Student: A tryptophan stands out in the largely helical site on this target, an RNase H type-1 domain-containing protein from Ajellomyces capsulatus. The binder is an 80-residue minibinder, with two helices joined by a loop.

The target sequence is: MAPRPRCRCHGFVTPCESKPPNKSSYTPRTAHPTEGVDKKSAAQAFKEWWRSQPSTDLYVFSDGSEQNLDNSRQVGYGFIVYQGNKQLASFSAALSPMSHVFDAEAVGACRALECAVKLLPCVTEDSSNPQIWLCLDNTSVIWGIRGSAAASSNWAYNRCHELLRQHNVGLKWAPGHMGIEGNEEADRLAKRAVSSTAAPAYGLEATPTVSGVRTVAKQLSQEARRKWWSGACGRLSDWYRGWSFSRPTVEYQVKAPPELTMPRHALHRWLALRSSHGDFSWYHRRFQHADARLTCVCGHNKSPEHLVLCRHSQRHFLHWPKRPAARPHNRATAVAYLGSLTPTDFVELLDCTQFYTRYCTR

The starting binder is: NEEEEELEETLEALRRLLRLLKRFIKRVEEIIEDAERDPDGDPEYIEALRAILENRRVQYEALKVLYELVKRMLRRVQRQ

Computed backbone of the complex, before any changes:
């Protein structure tokens, strides 16, 4: 069954359904959640503030966590509710593997606030109206709760907006990993939710999020890029050792590796250079291909680096992409130049030199 | 709304990536076919190409599953 917040209030029933939420009228005119204060100073101020607060108020801490083990994503949250300095309730739960840690922080904050609100009748004297303090580390989540809801886990932000309108709730930035007891407890609970023994997600927590799908798509693209030439290290030539497997990624977008856009004629040459195989003199001699041309029209042996060492290619040197200060003159300088080229640059080099179409044909 | 917009953007990015992967896979398949017809063809080159092809086929199928998921997420949001 779905995990539920622990509640110490006897007889209090957690609503499973709500009316369609009214749009929140909460529109903060507020400064940045950190108010320009550095993390260490803010943590010290928070500890002093918490010590000075009424023992009847509720202090709610929430945190998210994610772990990526053996290609299995685990995302989850933990929260803890105090009255004064006394722990009243704690909870942890998993989210969909197709979610992001920021989703866990938003959903955790939402569920923590719901738990605190449900505890109010149990812990409130008739004449008091205790403040609930929602204490969070993630400034983007604070910003979304105070103002504009994020697209990912939008329902959680909207629920928080409703509760802020209905109850006496304040938000506090509680910088993480600065010795704030409630943050540390919430962090431990969140890590429990992503442990190997954690229960699977249930209900709205199990719903994929747009941030989660983008993260998984980015990870799949990065893994495919890493596997491009993996496992070939023992067979690498000097040519290959100068070559980079990694490409920069845009962290917040799904992006195709640039070799996916290469025209077929250039792609063939690119793959042959990357593998150090194909129409080269050493290959033809080794397998005695009598009708194969072993040399370029310039008289030198066909080799991967000859593309940029050949006098015919170097005739076009002024037009080379990422042109080096001097023409390559040996294997090392040729490898350095070729290794600096993107797939787009390589296409430009082929186009400006016409090397494989005019001078070093099969 | 913001969720719908981000889902639409994600769907379009995935569709474009899948189209590019499908084209790349086809181009590598054609290069392999040409290399297999060449009596002077390099078997190690063909083997390297097949490893690259397998890697991209696995990526394509995984991203196709995600694409279909985003489509369902978008339909759900649009019905609200």
């Amino acid at each position: 069954m779905a995990p539920r917040p622990r509640c110490r209030c006897h007889g209090f029933v957690t609503p499973c359904e709500s009316k369609p939420p009214n749009k929140s009228s909460y529109t903060p005119r507020t400064a940045h959640p950190t108010e320009g204060v550095d993390k260490k100073s803010a943590a010290q101020a928070f500890k002093e503030w918490w010590r000075s607060q009424p023992s009847t108020d509720l202090y709610v801490f929430s945190d998210g966590s994610e772990q990526n083990l053996d290609n299995s994503r685990q995302v989850g949250y933990g929260f803890i509710v105090y009255q004064g300095n006394k722990q009243l309730a704690s909870f942890s739960a998993a989210l969909s593997p197709m979610s992001h840690v920021f989703d866990a922080e938003a959903v955790g904050a939402c569920r923590a606030l719901e738990c605190a609100v449900k505890l109010l009748p149990c812990v409130t004297e008739d004449s008091s109206n205790p403040q609930i303090w929602l204490c969070l580390d993630n400034t983007s989540v604070i910003w979304g709760i105070r103002g504009s809801a994020a697209a990912s886990s939008n329902w959680a932000y909207n629920r928080c907006h409703e509760l802020l309108r209905q109850h006496n709730v304040g938000l506090k930035w509680a910088p993480g990993h600065m010795g704030i007891e409630g943050n540390e407890e919430a962090d431990r609970l969140a890590k429990r939710a992503v442990s190997s023994t954690a229960a699977p997600a249930y209900g709205l927590e199990a719903t994929p999020t747009v941030s989660g799908v983008r993260t998984v798509a980015k990870q799949l693209s990065q893994e495919a890029r890493r596997k491009w030439w993996s496992g070939a290290c023992g067979r690498l030539s000097d040519w290959y050792r100068g070559w980079s497997f990694s490409r920069p990624t845009v962290e917040y977008q799904v992006k195709a590796p640039p070799e996916l856009t290469m025209p077929r004629h250039a792609l063939h040459r690119w793959l042959a250079l990357r593998s150090s195989h194909g129409d080269f003199s050493w290959y033809h001699r080794r397998f005695q291909h009598a009708d194969a041309r072993l040399t370029c029209v310039c008289g030198h042996n066909k080799s991967p680096e000859h593309l940029v060492l050949c006098r015919h290619s170097q005739r076009h040197f002024l037009h080379w992409p990422k042109r080096p200060a001097a023409r390559p003159h040996n294997r090392a300088t040729a490898v350095a130049y070729l290794g600096s080229l993107t797939p787009t640059d390589f296409v430009e080099l082929l186009d400006c030199t016409q090397f494989y179409t005019r001078y070093c044909t099969r | 709304n913001e969720e719908e917009e981000e889902l639409e953007e994600t769907l379009e990015a995935l569709r474009r990536l899948l189209r590019l992967l499908k084209r790349f896979i086809k181009r590598v398949e054609e290069i392999i076919e040409d290399a297999e017809r060449d009596p002077d063809g390099d078997p190690e080159y063909i083997e390297a190409l097949r490893a690259i092809l397998e890697n991209r086929r696995v990526q394509y199928e995984a991203l196709k599953v995600l694409y279909e998921l985003v489509k369902r997420m978008l339909r759900r949001v649009q019905r609200q």

Tutor: That is the target's Trp228, which lies against the binder's second helix. Every structure and outcome here is a computational prediction about the interface, not a measurement. Each step makes a substitution in the best design so far, the incumbent.

Student: Binder Tyr45, in the second helix, hydrogen-bonds to target His268 and rests against Leu271, Ala272 and His277. Does Y45H bring stronger predicted binding?

Tutor: No, predicted binding weakens, so Tyr45 stays. The variant has no reliable pose to inspect. Histidine is shorter and more polar, and probably cannot both fill that space and reach the same hydrogen-bond partners.

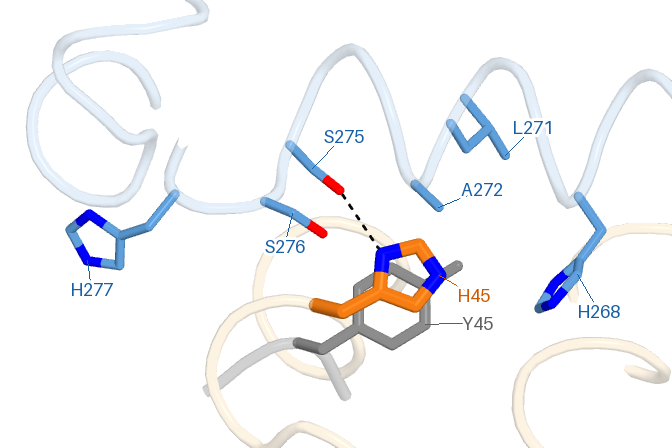
Y45H beside target His268, Leu271, Ala272 and His277, with the old side chain gray, the new one orange and target residues blue. Dashes in these pictures mark polar contacts in a single prediction; the text counts only contacts that most of the models share.

Student: Binder Pro43, at the start of the second helix, only grazes target Tyr283. Would P43E make a stronger or weaker candidate?

Tutor: Weaker, by the prediction, and the binder's placement becomes uncertain. So faint a contact explains little. Proline's rigidity may help shape the turn into the helix, and we keep it.

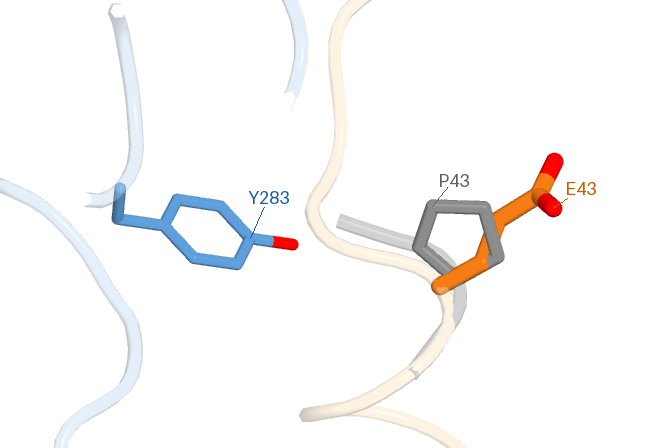
P43E beside target Tyr283.

Student: Binder Glu30, in the first helix, forms a salt bridge with target Arg264. What is the expected impact of E30R?

Tutor: Computed binding strength decreases, so Glu30 remains. Arg30 puts a positive charge beside Arg264, probably turning attraction into repulsion. The salt bridge from binder Asp38 to target Arg362 also disappears.

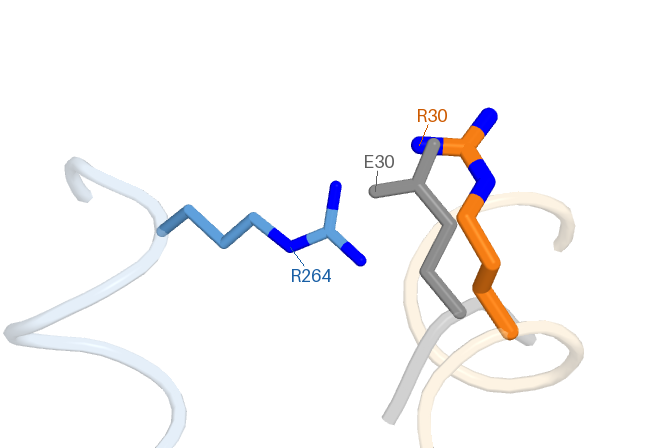
E30R beside target Arg264.

Student: Binder Ala35, late in the first helix, has no lasting contact with the target. Which way does predicted affinity move with A35E?

Tutor: Upward in the model, and this becomes the incumbent. Glu35 forms a salt bridge with target Arg362. The longer, acidic side chain seems to reach a charge that alanine leaves unused.

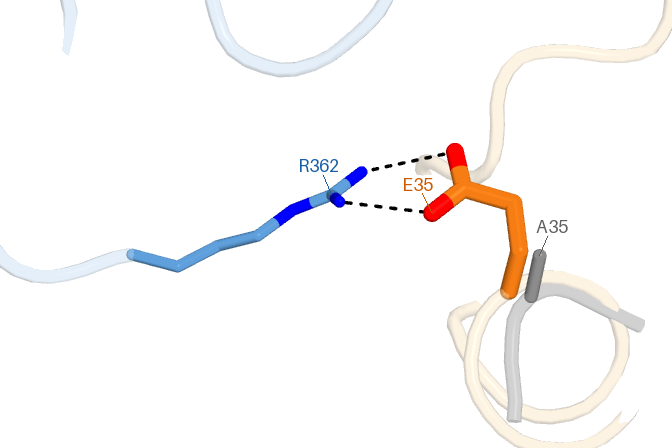
A35E beside target Arg362.

Student: Binder Leu49, in the second helix, sits against target Leu271. Is L49F worth synthesizing if I want tighter binding?

Tutor: No, it is predicted to bind far worse, and Leu49 stays. No dependable pose emerges, so the cause is uncertain. Both residues are hydrophobic, which suggests a problem of shape: a broad, rigid ring may not fit where leucine does.

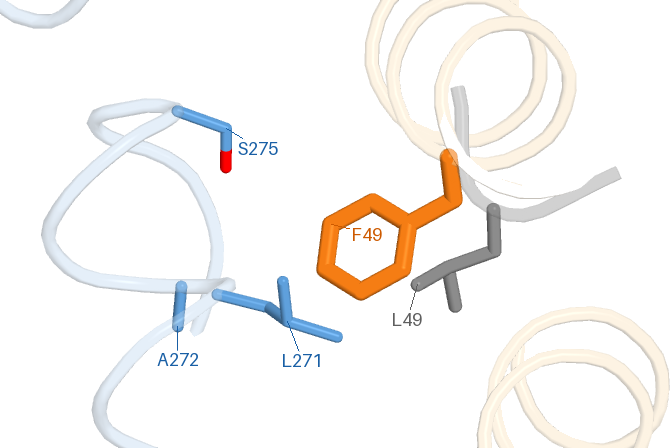
L49F near target Leu271, Ala272 and Ser275.

Student: In the binder's loop, Asp40 touches target His289. Is predicted binding preserved, improved or reduced after D40K?

Tutor: Reduced, in the calculation, so we keep Asp40. Lysine leaves His289 and lies against target Ala292. Losing the histidine contact may be the cost. With target Asp291 nearby, a positive charge might look attractive, but no salt bridge appears.

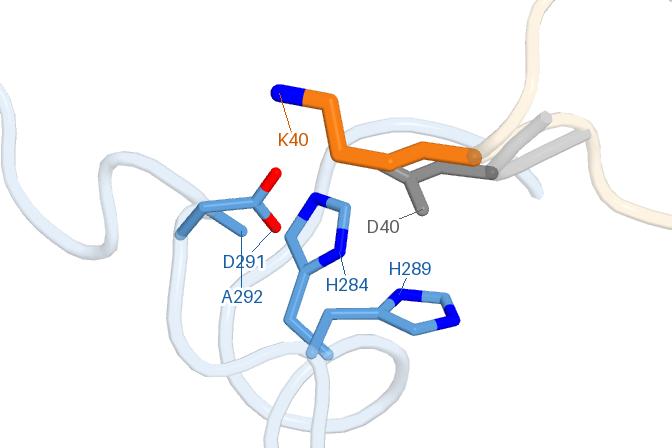
D40K near target His284, His289, Asp291 and Ala292.

Student: Binder Phe24, in the first helix, nestles against target Leu260 and Leu267. Does F24L give stronger modelled binding than the incumbent?

Tutor: No, modelled binding weakens sharply, and Phe24 stays. Leu24 touches target Pro257, Glu259 and Leu260 but misses Leu267. The binder shifts, trading several contacts along the first helix and losing the hydrogen bond from its Asn55 to the backbone of target Ala224. The ring probably spans the two leucines and helps hold the binder in register.

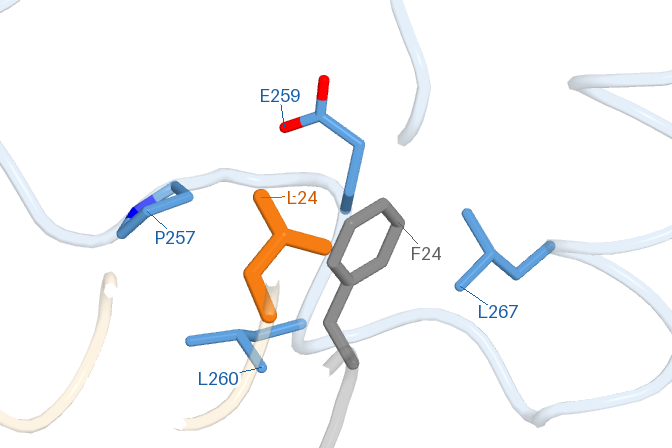
F24L among target Pro257, Glu259, Leu260 and Leu267.

Student: Binder Ala62, in the second helix, touches target Leu220. Would A62R be a stronger or weaker candidate?

Tutor: Stronger, the prediction suggests, so it joins A35E in the incumbent. Arg62 keeps the Leu220 contact and adds a salt bridge with target Glu223. Its hydrocarbon stem can plausibly cover the leucine while its charged tip reaches the acid.

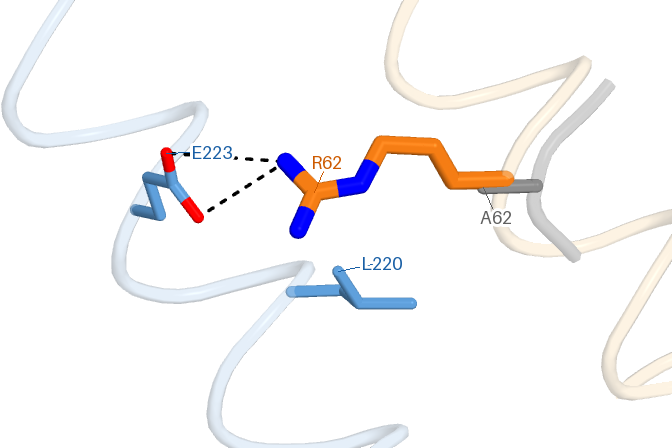
A62R beside target Leu220 and Glu223.

Student: Binder Gly41, in the loop, hydrogen-bonds through its backbone to target Tyr283. What impact does G41V have?

Tutor: Predicted binding strength is essentially unaffected, so Gly41 remains. Valine keeps that bond, which needs no particular side chain and may explain the tolerance. Contacts appear elsewhere, including binder Glu2 with target Ala151 and binder Glu35 with target His268, without a net benefit.

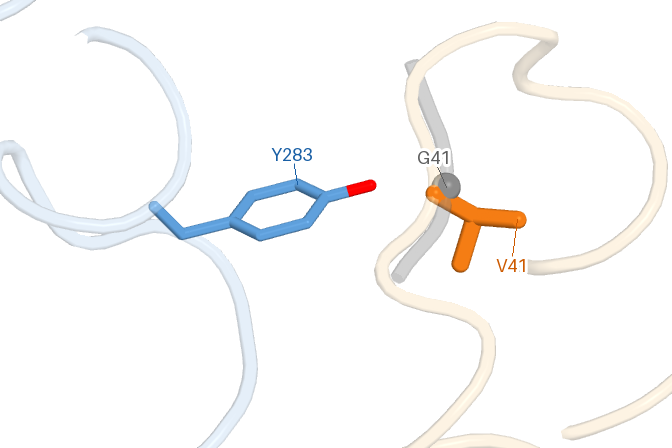
G41V beside target Tyr283.

Student: Binder Gln59, in the second helix, rests on target Ala224. Where does computed affinity go with Q59Y?

Tutor: Computed affinity rises, and the substitution is carried forward. Tyr59 lies across target Leu220, Ser221 and Ala224, although binder Leu63 loses touch with Leu220. The small serine and alanine probably leave room for a flat ring to cover more of the target helix.

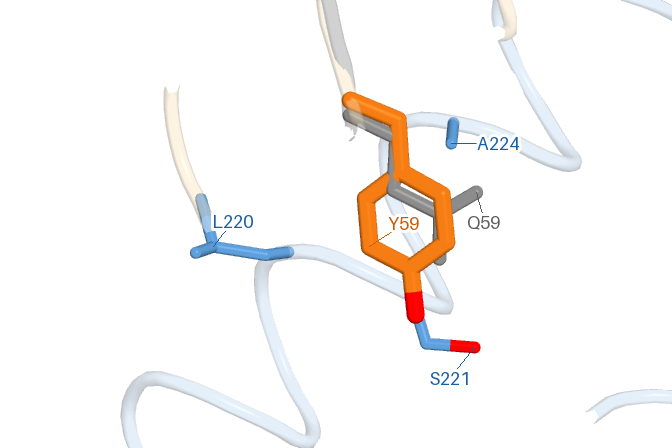
Q59Y against target Leu220, Ser221 and Ala224.

Student: Back to binder Asp40, with its His289 contact and a backbone hydrogen bond to target Tyr283. Is D40Y worth making for tighter binding?

Tutor: Probably not; predicted binding looks unchanged, and the incumbent stands. Tyrosine keeps both interactions, touches target Asp291 and Ala292, and hydrogen-bonds to the Asp291 backbone. Elsewhere, binder Arg27 gains a hydrogen bond to the target's Leu260 backbone, while binder Glu44 loses its salt bridge with target Arg286, so the changes may cancel. Taking lysine and tyrosine together, staying against His289 seems to matter more than being acidic.

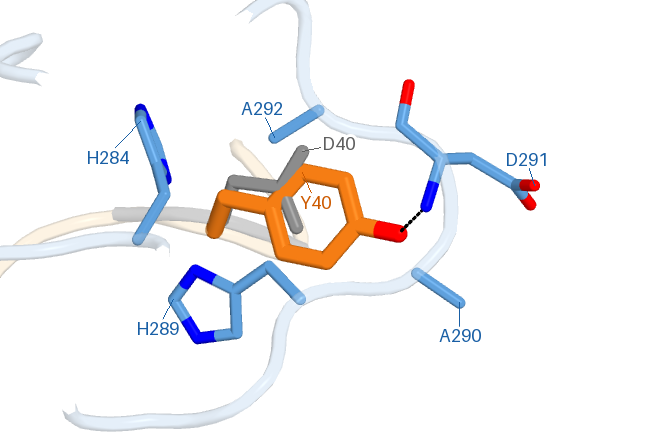
D40Y near target His284, His289, Asp291 and Ala292.

Student: Binder Asn55, in the second helix, touches target Trp228 and hydrogen-bonds to the Ala224 backbone. Does N55Y preserve, improve or reduce expected binding?

Tutor: Expected binding is reduced, so Asn55 stays. Tyrosine lies against target Lys227, Trp228 and Gly231 but gives up the hydrogen bond. The broader contact apparently does not repay the loss of a well-placed amide.

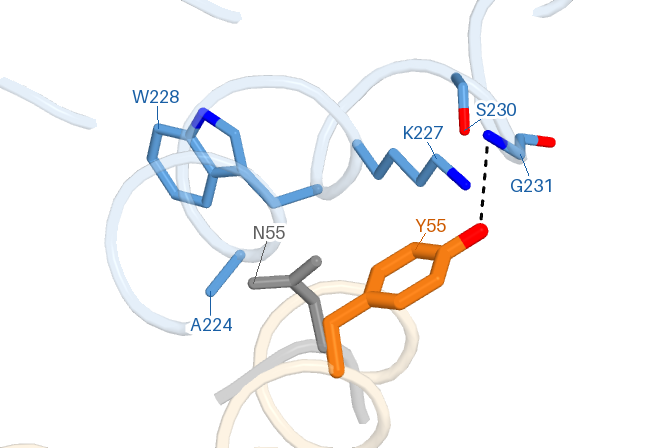
N55Y near target Ala224, Lys227, Trp228 and Gly231.

Student: Binder Glu2, at the start of the first helix, touches target Ala151. Does E2G strengthen predicted binding?

Tutor: No, predicted binding weakens, and we keep Glu2. Glycine only brushes target Trp155 and Leu204, and the binder repositions. Its Glu3 and Glu6 find new partners, but Glu6 loses target Ala151 and both its salt bridge and hydrogen bond with target Arg214. Glycine's flexibility may loosen this end of the helix.

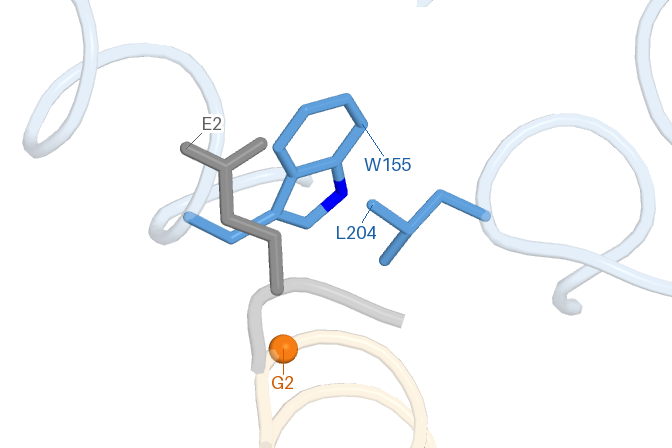
E2G near target Trp155 and Leu204, with the old binder overlaid on the new pose.

Student: Which design is best overall?

Tutor: The one carrying A35E, A62R and Q59Y. It is predicted to bind far better than the starting design, with a confidently modelled interface.

Its sequence is: NEEEEELEETLEALRRLLRLLKRFIKRVEEIIEDEERDPDGDPEYIEALRAILENRRVYYERLKVLYELVKRMLRRVQRQ

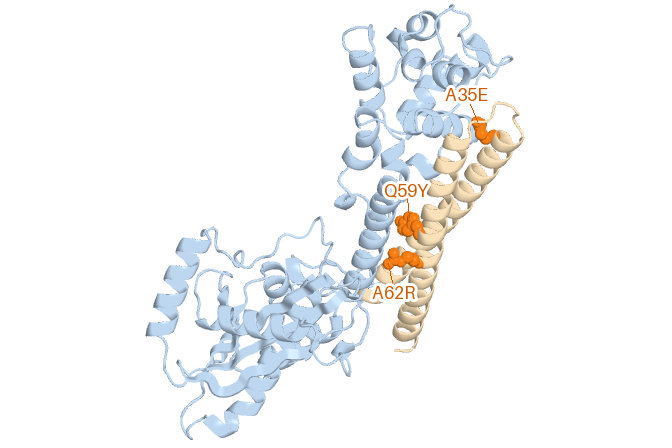
The whole final complex, with the target pale blue, the binder pale orange and side chains that differ from the start as orange spheres.

Student: What does this target want from a binder?

Tutor: The predictions favor closely fitted hydrophobic and aromatic side chains: binder Phe24 across target Leu260 and Leu267, Leu49 against Leu271, Tyr45 by His268, and Tyr59 over Leu220 and Ala224. Around these they favor complementary charges, with acids at binder positions 30 and 35 facing target Arg264 and Arg362, and arginine at 62 facing Glu223. They also favor keeping binder Asn55 for its hydrogen bond, and Pro43 and Glu2, perhaps for local shape.

The binder's loop tolerates Tyr40 or Val41 without predicted gain. The models argue against a smaller side chain at 24 or 45, an aromatic ring at 49 or 55, a positive charge at 30 or 40, and glycine at 2.